Scientist: The target is the extracellular membrane CFEM domain-containing protein from Pyricularia.

Target sequence: MKTTFFALVGAVFATVALAGKTTSICMSVYNKQLTDSTICTKAGAEYLGNGICCIDSSKAIQKATYESNCDEQSGTVKDTGNACS

Starting antibody Fv, numbered sequentially along each chain: VH: EVKLQESGAELVKPGASVKLSCKASGYTFTDYLMDWVKQRPGQGLEWIGNIDPEDGYINYNEKFKNKATLTVDTSSSTAYMQLSSLTSDDSAVYYCARLVFFDEDPTRSTIDFWGQGTSVTVSS VL: DIVMTQSQKFMSTSVGDRVSITCKASQNIYKHLSWYQQKPGKSPKPLIYWASNRHTGVPDRFTGSRSGTDFTLTISNVQSEDLADYFCEQDYRLPLTFGAGTKLELK

Structure prediction before any mutation:
Amino acid sequence: MKTTFFALVGAVFATVALAGKTTSICMSVYNKQLTDSTICTKAGAEYLGNGICCIDSSKAIQKATYESNCDEQSGTVKDTGNACS
Amino acid sequence: EVKLQESGAELVKPGASVKLSCKASGYTFTDYLMDWVKQRPGQGLEWIGNIDPEDGYINYNEKFKNKATLTVDTSSSTAYMQLSSLTSDDSAVYYCARLVFFDEDPTRSTIDFWGQGTSVTVSS
Amino acid sequence: DIVMTQSQKFMSTSVGDRVSITCKASQNIYKHLSWYQQKPGKSPKPLIYWASNRHTGVPDRFTGSRSGTDFTLTISNVQSEDLADYFCEQDYRLPLTFGAGTKLELK
């Protein structure tokens, strides 16, 4: 079982490895964030709106496909690193 | 009607600077990137860079990063390019050109409108 | 930088002919390719974007196509007003780069 969340709650934290799900964006060649949700959804990832994709790092094919979809649009993936579910 | 009106021809001496202008009309100036392109006889077209009038962000061709300075004045819908330390290699026609994106994606783009060009001649 | 190669500097044709102008990219650029027309003493005019889409007002006799990194502008039924320079341009990666151009001339 893979755990995909951080718990940041008080002094009684259960430490959870960040496994799998962080936010990414696709930046165009002109330094503009792409908002086409299909870059994300065609990779099987959850689209969070505003060009933000929730990438599950435990799914290597999902990440690679997202990068390929972004690359085809002349973009570059930027890992923004926020936990997402 | 979209129009890009470039400033007039320049005859300048080596070592000087020149500031070229490109006045846009017929569209919302801040909605499109403005590109600058150099054309020398027999050497084709070279992309200098572009500027986003919305936030002033500039993409430079590294070759021109120390030669050209791109600015905009949104109140007059005018883009500017300053060329510094002029040499004979800077003698060319310089175009401003509007970059358009098709659909919502800023990835399907082309230059859809070119100014008439400004001739710069650098001579001693 | 991505190099765009137009291997023919000149092409001779006659009115009514079909001509193909080629442009090769030095790497995969997908469909991030535009074609421009430039007549002597004039600024460039857009023809094709996204490898095969005609810009507004461009006659149907102009078509663009792609096979891998090879791009082709085809002009069917050449007219005298089509005699010009033709440039390809990639917008896949910065800096934007142009082909050296192909001049279409009358035989």

Colleague: Every structure and binding effect discussed here is computed, not measured.

Scientist: Does light-chain Y92N compromise recognition of the target?

Colleague: Yes, predicted recognition suffers. This CDR-L3 tyrosine hydrogen-bonds to target D71 and rests against D71 and S74. Asparagine offers only a hydrogen bond to S74, so the ring's packing is probably missed.

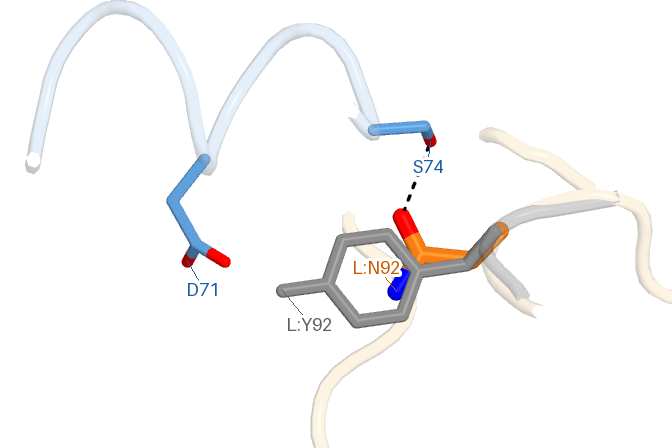
Light-chain Y92N beside target D71 and S74, with the old side chain gray, the new one orange and target residues blue. Here and below, any dashes link polar atoms that lie close in one sampled model; some don't hold up in repeat predictions, and the text doesn't count them.

Scientist: Does light-chain R93E bind more tightly or more loosely than the baseline?

Colleague: More loosely, by prediction. The arginine forms a salt bridge with target D71 and hydrogen-bonds to the backbone of S74 and G75. Glutamate cannot donate those bonds and would likely repel D71, though its placement is uncertain because the complex has no reliable model.

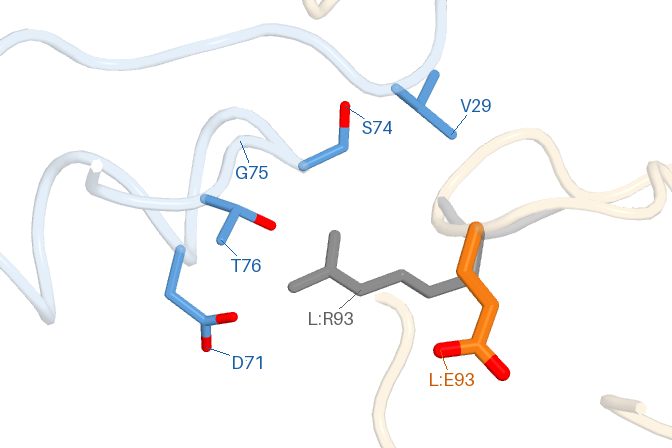
Light-chain R93E laid onto the earlier pose, near target D71, S74 and G75.

Scientist: Predict the consequence of light-chain H55F for target engagement.

Colleague: Probably no change. Neither histidine nor phenylalanine keeps contact with the target from this CDR-L2 position.

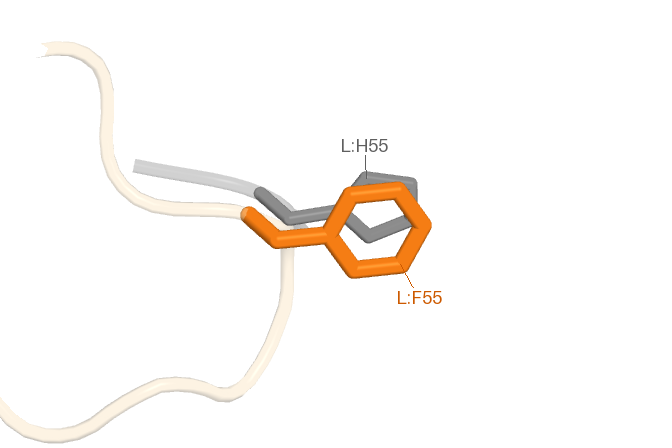
Light-chain H55F, with no target residue close enough to draw.

Scientist: Is it correct that heavy-chain P106N outperforms the baseline?

Colleague: No, predicted binding is on par. The CDR-H3 proline lies against target K32 and L34. Asparagine keeps K32 and trades L34 for a hydrogen bond to the Q33 backbone, apparently an even exchange.

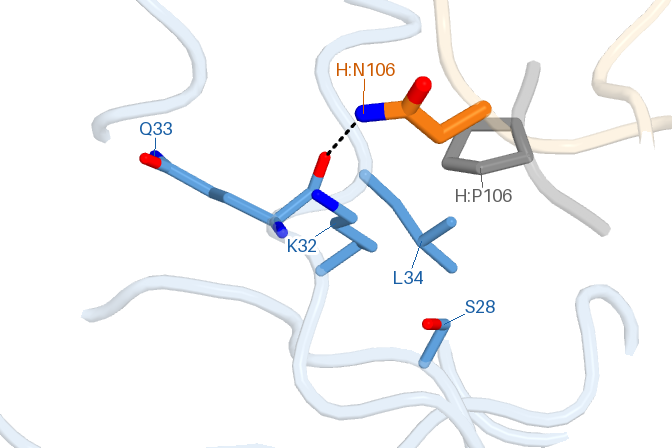
Heavy-chain P106N with target K32, Q33 and L34.

Scientist: Predict the direction in which heavy-chain Y57L shifts affinity.

Colleague: Neither way; it is likely unchanged. The CDR-H2 tyrosine leans on target N31, and leucine touches both N31 and K32. A nonpolar side chain seems sufficient without a ring.

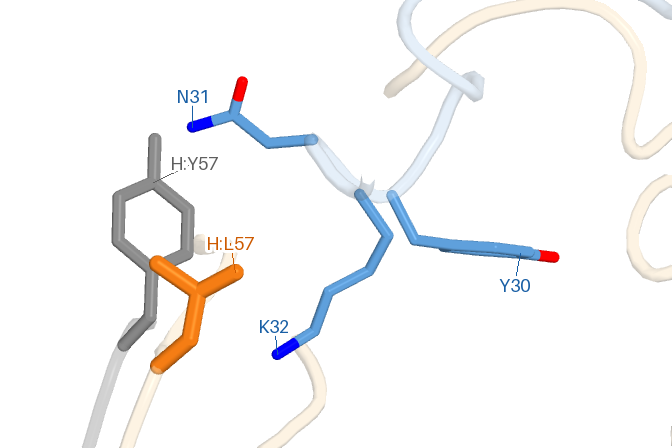
Heavy-chain Y57L with target Y30, N31 and K32.

Scientist: Which way does affinity move with heavy-chain D105E?

Colleague: Computed affinity stays put. The CDR-H3 aspartate sits against target D36, close to a like charge. The longer glutamate hydrogen-bonds to T35 and the backbone of T35 and D36, but these extra bonds bring no evident benefit.

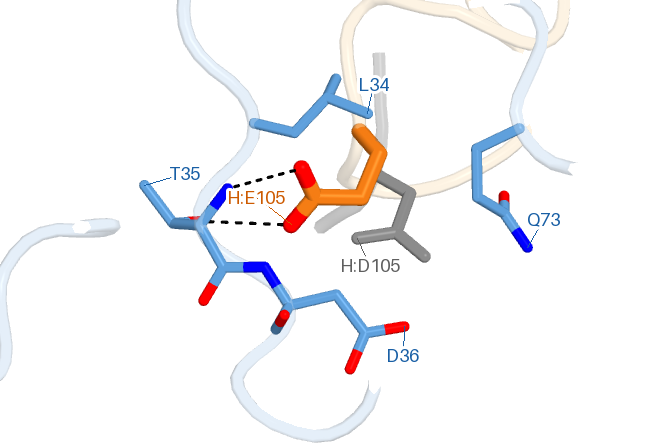
Heavy-chain D105E with target L34, T35 and D36.

Scientist: Does light-chain D91T compromise recognition?

Colleague: Yes, in the prediction it does. The aspartate only grazes target V29, Y30 and S74, and threonine just brushes Y30. Light-chain L94 and L96 lose their packing on target Y30, so the aspartate may help shape CDR-L3, though the contacts don't establish that.

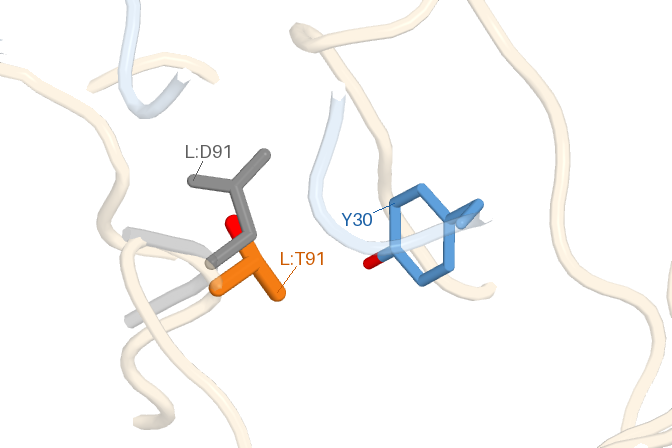
Light-chain D91T near target Y30.

Scientist: Is binding tighter or looser with light-chain Y30K?

Colleague: Neither; it is expected to bind about as well. This CDR-L1 tyrosine hydrogen-bonds to target D71 and covers D71 and E72. Lysine bonds to the backbone of both and makes a salt bridge with E72. Its reach and positive charge plausibly compensate for the ring at this acidic helix.

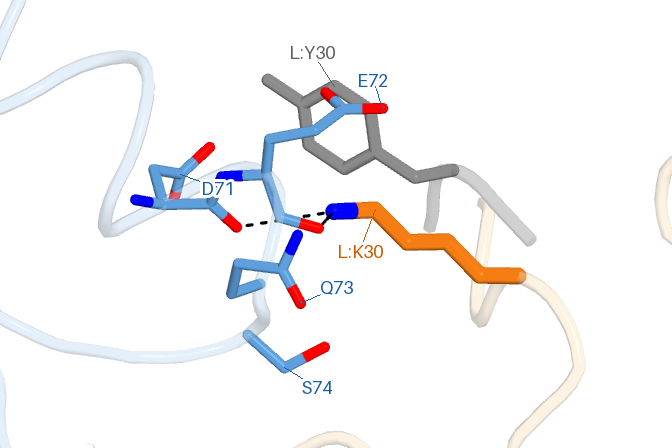
Light-chain Y30K with target D71, E72, Q73 and S74.

Scientist: What do you predict for engagement with light-chain H32Y?

Colleague: Probably far weaker engagement. The CDR-L1 histidine hydrogen-bonds to the backbone of target E72 and nestles against Q73 and S74. Tyrosine may be too large there, but the variant gives no trustworthy pose to confirm it.

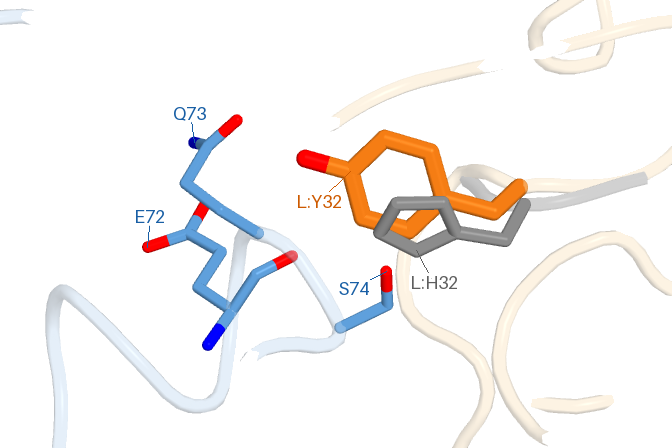
Light-chain H32Y laid onto the earlier pose, near target E72, Q73 and S74.

Scientist: Would heavy-chain I58T outperform the baseline?

Colleague: No, it is predicted to underperform. Neither residue steadily touches the target, so the contacts don't explain the loss. The isoleucine might support CDR-H2 from within.

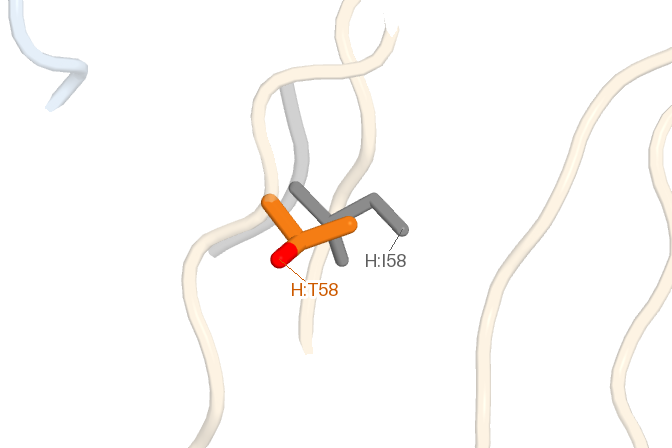
Heavy-chain I58T, with no target residue close enough to draw.

Scientist: Predict how heavy-chain Y57K shifts affinity.

Colleague: Downward; it likely drops. Lysine gives up tyrosine's packing on target N31 and finds no lasting partner. Since leucine is tolerated, this spot seems to prefer uncharged packing, perhaps because target K32 is also positive.

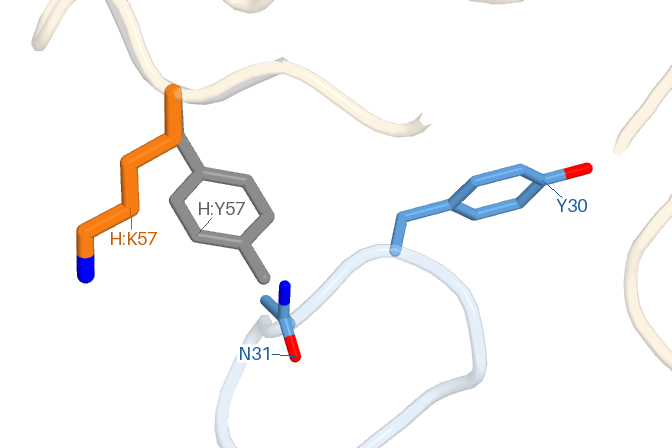
Heavy-chain Y57K near target Y30 and N31.

Scientist: Which direction does affinity take with light-chain Y92H?

Colleague: Upward, in the prediction, and this design becomes the baseline. Histidine loses tyrosine's hydrogen bond to target D71 but still packs on D71 and S74, and bonds to S74 through side chain and backbone. Light-chain H32 gains a bond to target S74, and light-chain R93 one to target T76. Y92N gains those neighboring bonds too and fares worse, so the advantage probably lies in combining a ring with bonding to S74.

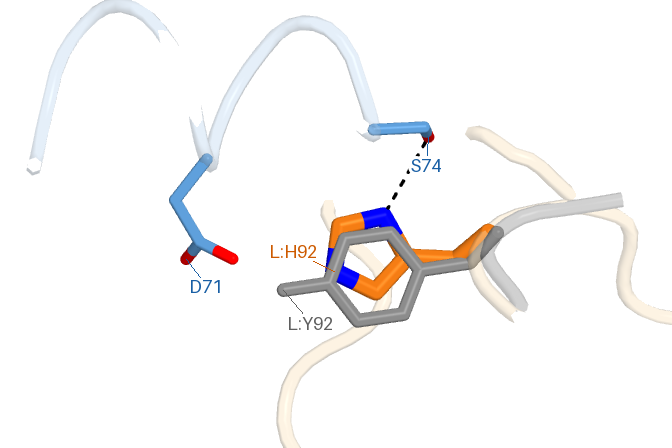
Light-chain Y92H with target D71 and S74.

Scientist: Does light-chain Y30V compromise recognition by this new baseline?

Colleague: Yes, predicted recognition is severely compromised. Valine is short and cannot replace tyrosine's hydrogen bond to target D71. That is a plausible cause, but the complex cannot be placed with confidence.

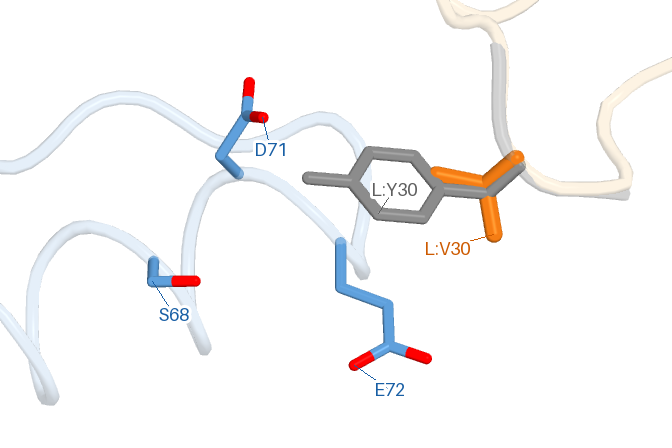
Light-chain Y30V laid onto the earlier pose, near target S68, D71 and E72.

Scientist: Does heavy-chain D105G bind more tightly or more loosely?

Colleague: About as well, by prediction. In this baseline the aspartate touches target L34, T35 and D36 and hydrogen-bonds to the latter two, despite D36's like charge. Glycine bonds only to T35, through its backbone. Lost contacts and relieved repulsion may cancel, or, given the neutral D105E, this side chain may matter little.

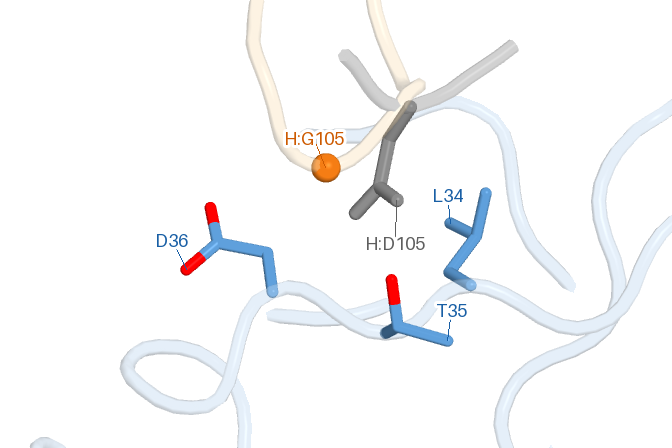
Heavy-chain D105G with target L34, T35 and D36.

Scientist: Predict the consequence of heavy-chain R108Y for engagement.

Colleague: Probably stronger engagement, and the baseline now carries it along with Y92H. The arginine only skims target Q73, and tyrosine makes no stable contact. Elsewhere on the heavy chain, N50 gains packing on target Y30, F101 reaches target S28, and T107 adds a backbone bond to target Q73, while D105 loses some contacts. The benefit may be indirect, through the way CDR-H3 settles.

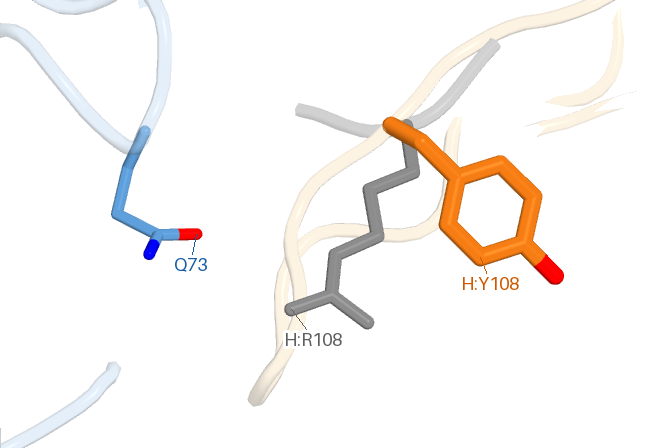
Heavy-chain R108Y near target Q73.

Scientist: Is it correct that light-chain Y30S outperforms this baseline?

Colleague: No, its predicted binding is weaker. Serine hydrogen-bonds to target E72 but loses tyrosine's bond to D71 and its packing on both residues. A hydroxyl without the reach seems insufficient.

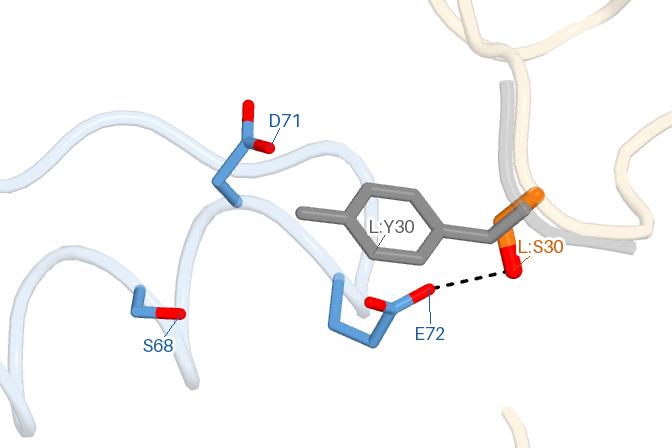
Light-chain Y30S with target S68, D71 and E72.

Scientist: Predict the direction of the affinity shift with light-chain Y30T.

Colleague: Downward, and likely by a lot. Threonine touches target E72, but tyrosine's hold on D71 is gone. Tyrosine and lysine both reach D71, which may be what this position needs. Valine and threonine suffer larger drops than serine, hinting that branching near the backbone adds a penalty.

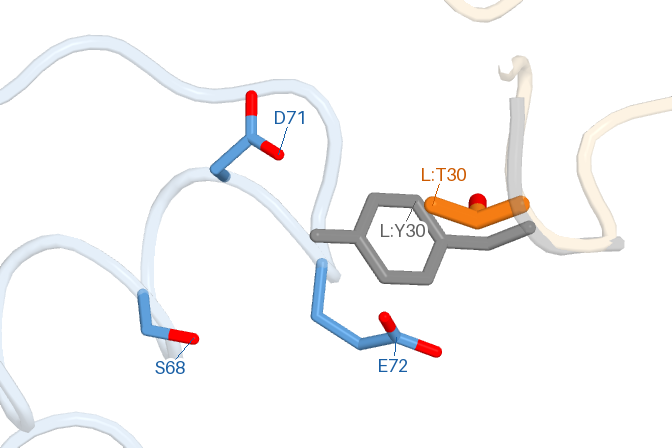
Light-chain Y30T with target S68, D71 and E72.

Scientist: Which design is best overall?

Colleague: The one with light-chain Y92H + heavy-chain R108Y. It is predicted to bind far better than the start, with a confidently modelled interface.

Its sequence: VH: EVKLQESGAELVKPGASVKLSCKASGYTFTDYLMDWVKQRPGQGLEWIGNIDPEDGYINYNEKFKNKATLTVDTSSSTAYMQLSSLTSDDSAVYYCARLVFFDEDPTYSTIDFWGQGTSVTVSS VL: DIVMTQSQKFMSTSVGDRVSITCKASQNIYKHLSWYQQKPGKSPKPLIYWASNRHTGVPDRFTGSRSGTDFTLTISNVQSEDLADYFCEQDHRLPLTFGAGTKLELK

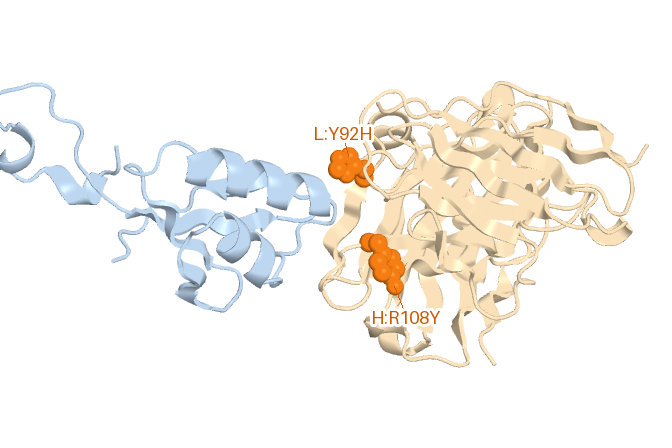
The final complex, with the target pale blue, the binder pale orange and side chains that differ from the start as orange spheres.

Scientist: What does this target want from a binder?

Colleague: The predictions favor a grip on two patches. At target D71 to T76, they favor light-chain side chains that both pack and donate hydrogen bonds: a long one at 30, tyrosine or lysine, histidine at 32 and 92, and arginine at 93 to pair with D71. Heavy-chain T107 adds bonds to target Q73.

At the other patch, target Y30 is surrounded by heavy-chain L33, N50, N59, L99, F101 and S109, while heavy-chain D52 pairs with target K32. Those roles rest on modelled contacts alone, since no mutation tests them. Heavy-chain 57 suits an uncharged packing residue, 105 and 106 tolerate the changes tried, and 108 does better with tyrosine than arginine.

The predictions disfavor short side chains at light-chain 30, tyrosine at 32, asparagine at 92 and glutamate at 93, as well as lysine at heavy-chain 57. They also favor keeping light-chain D91 and heavy-chain I58, although these make little or no contact with the target.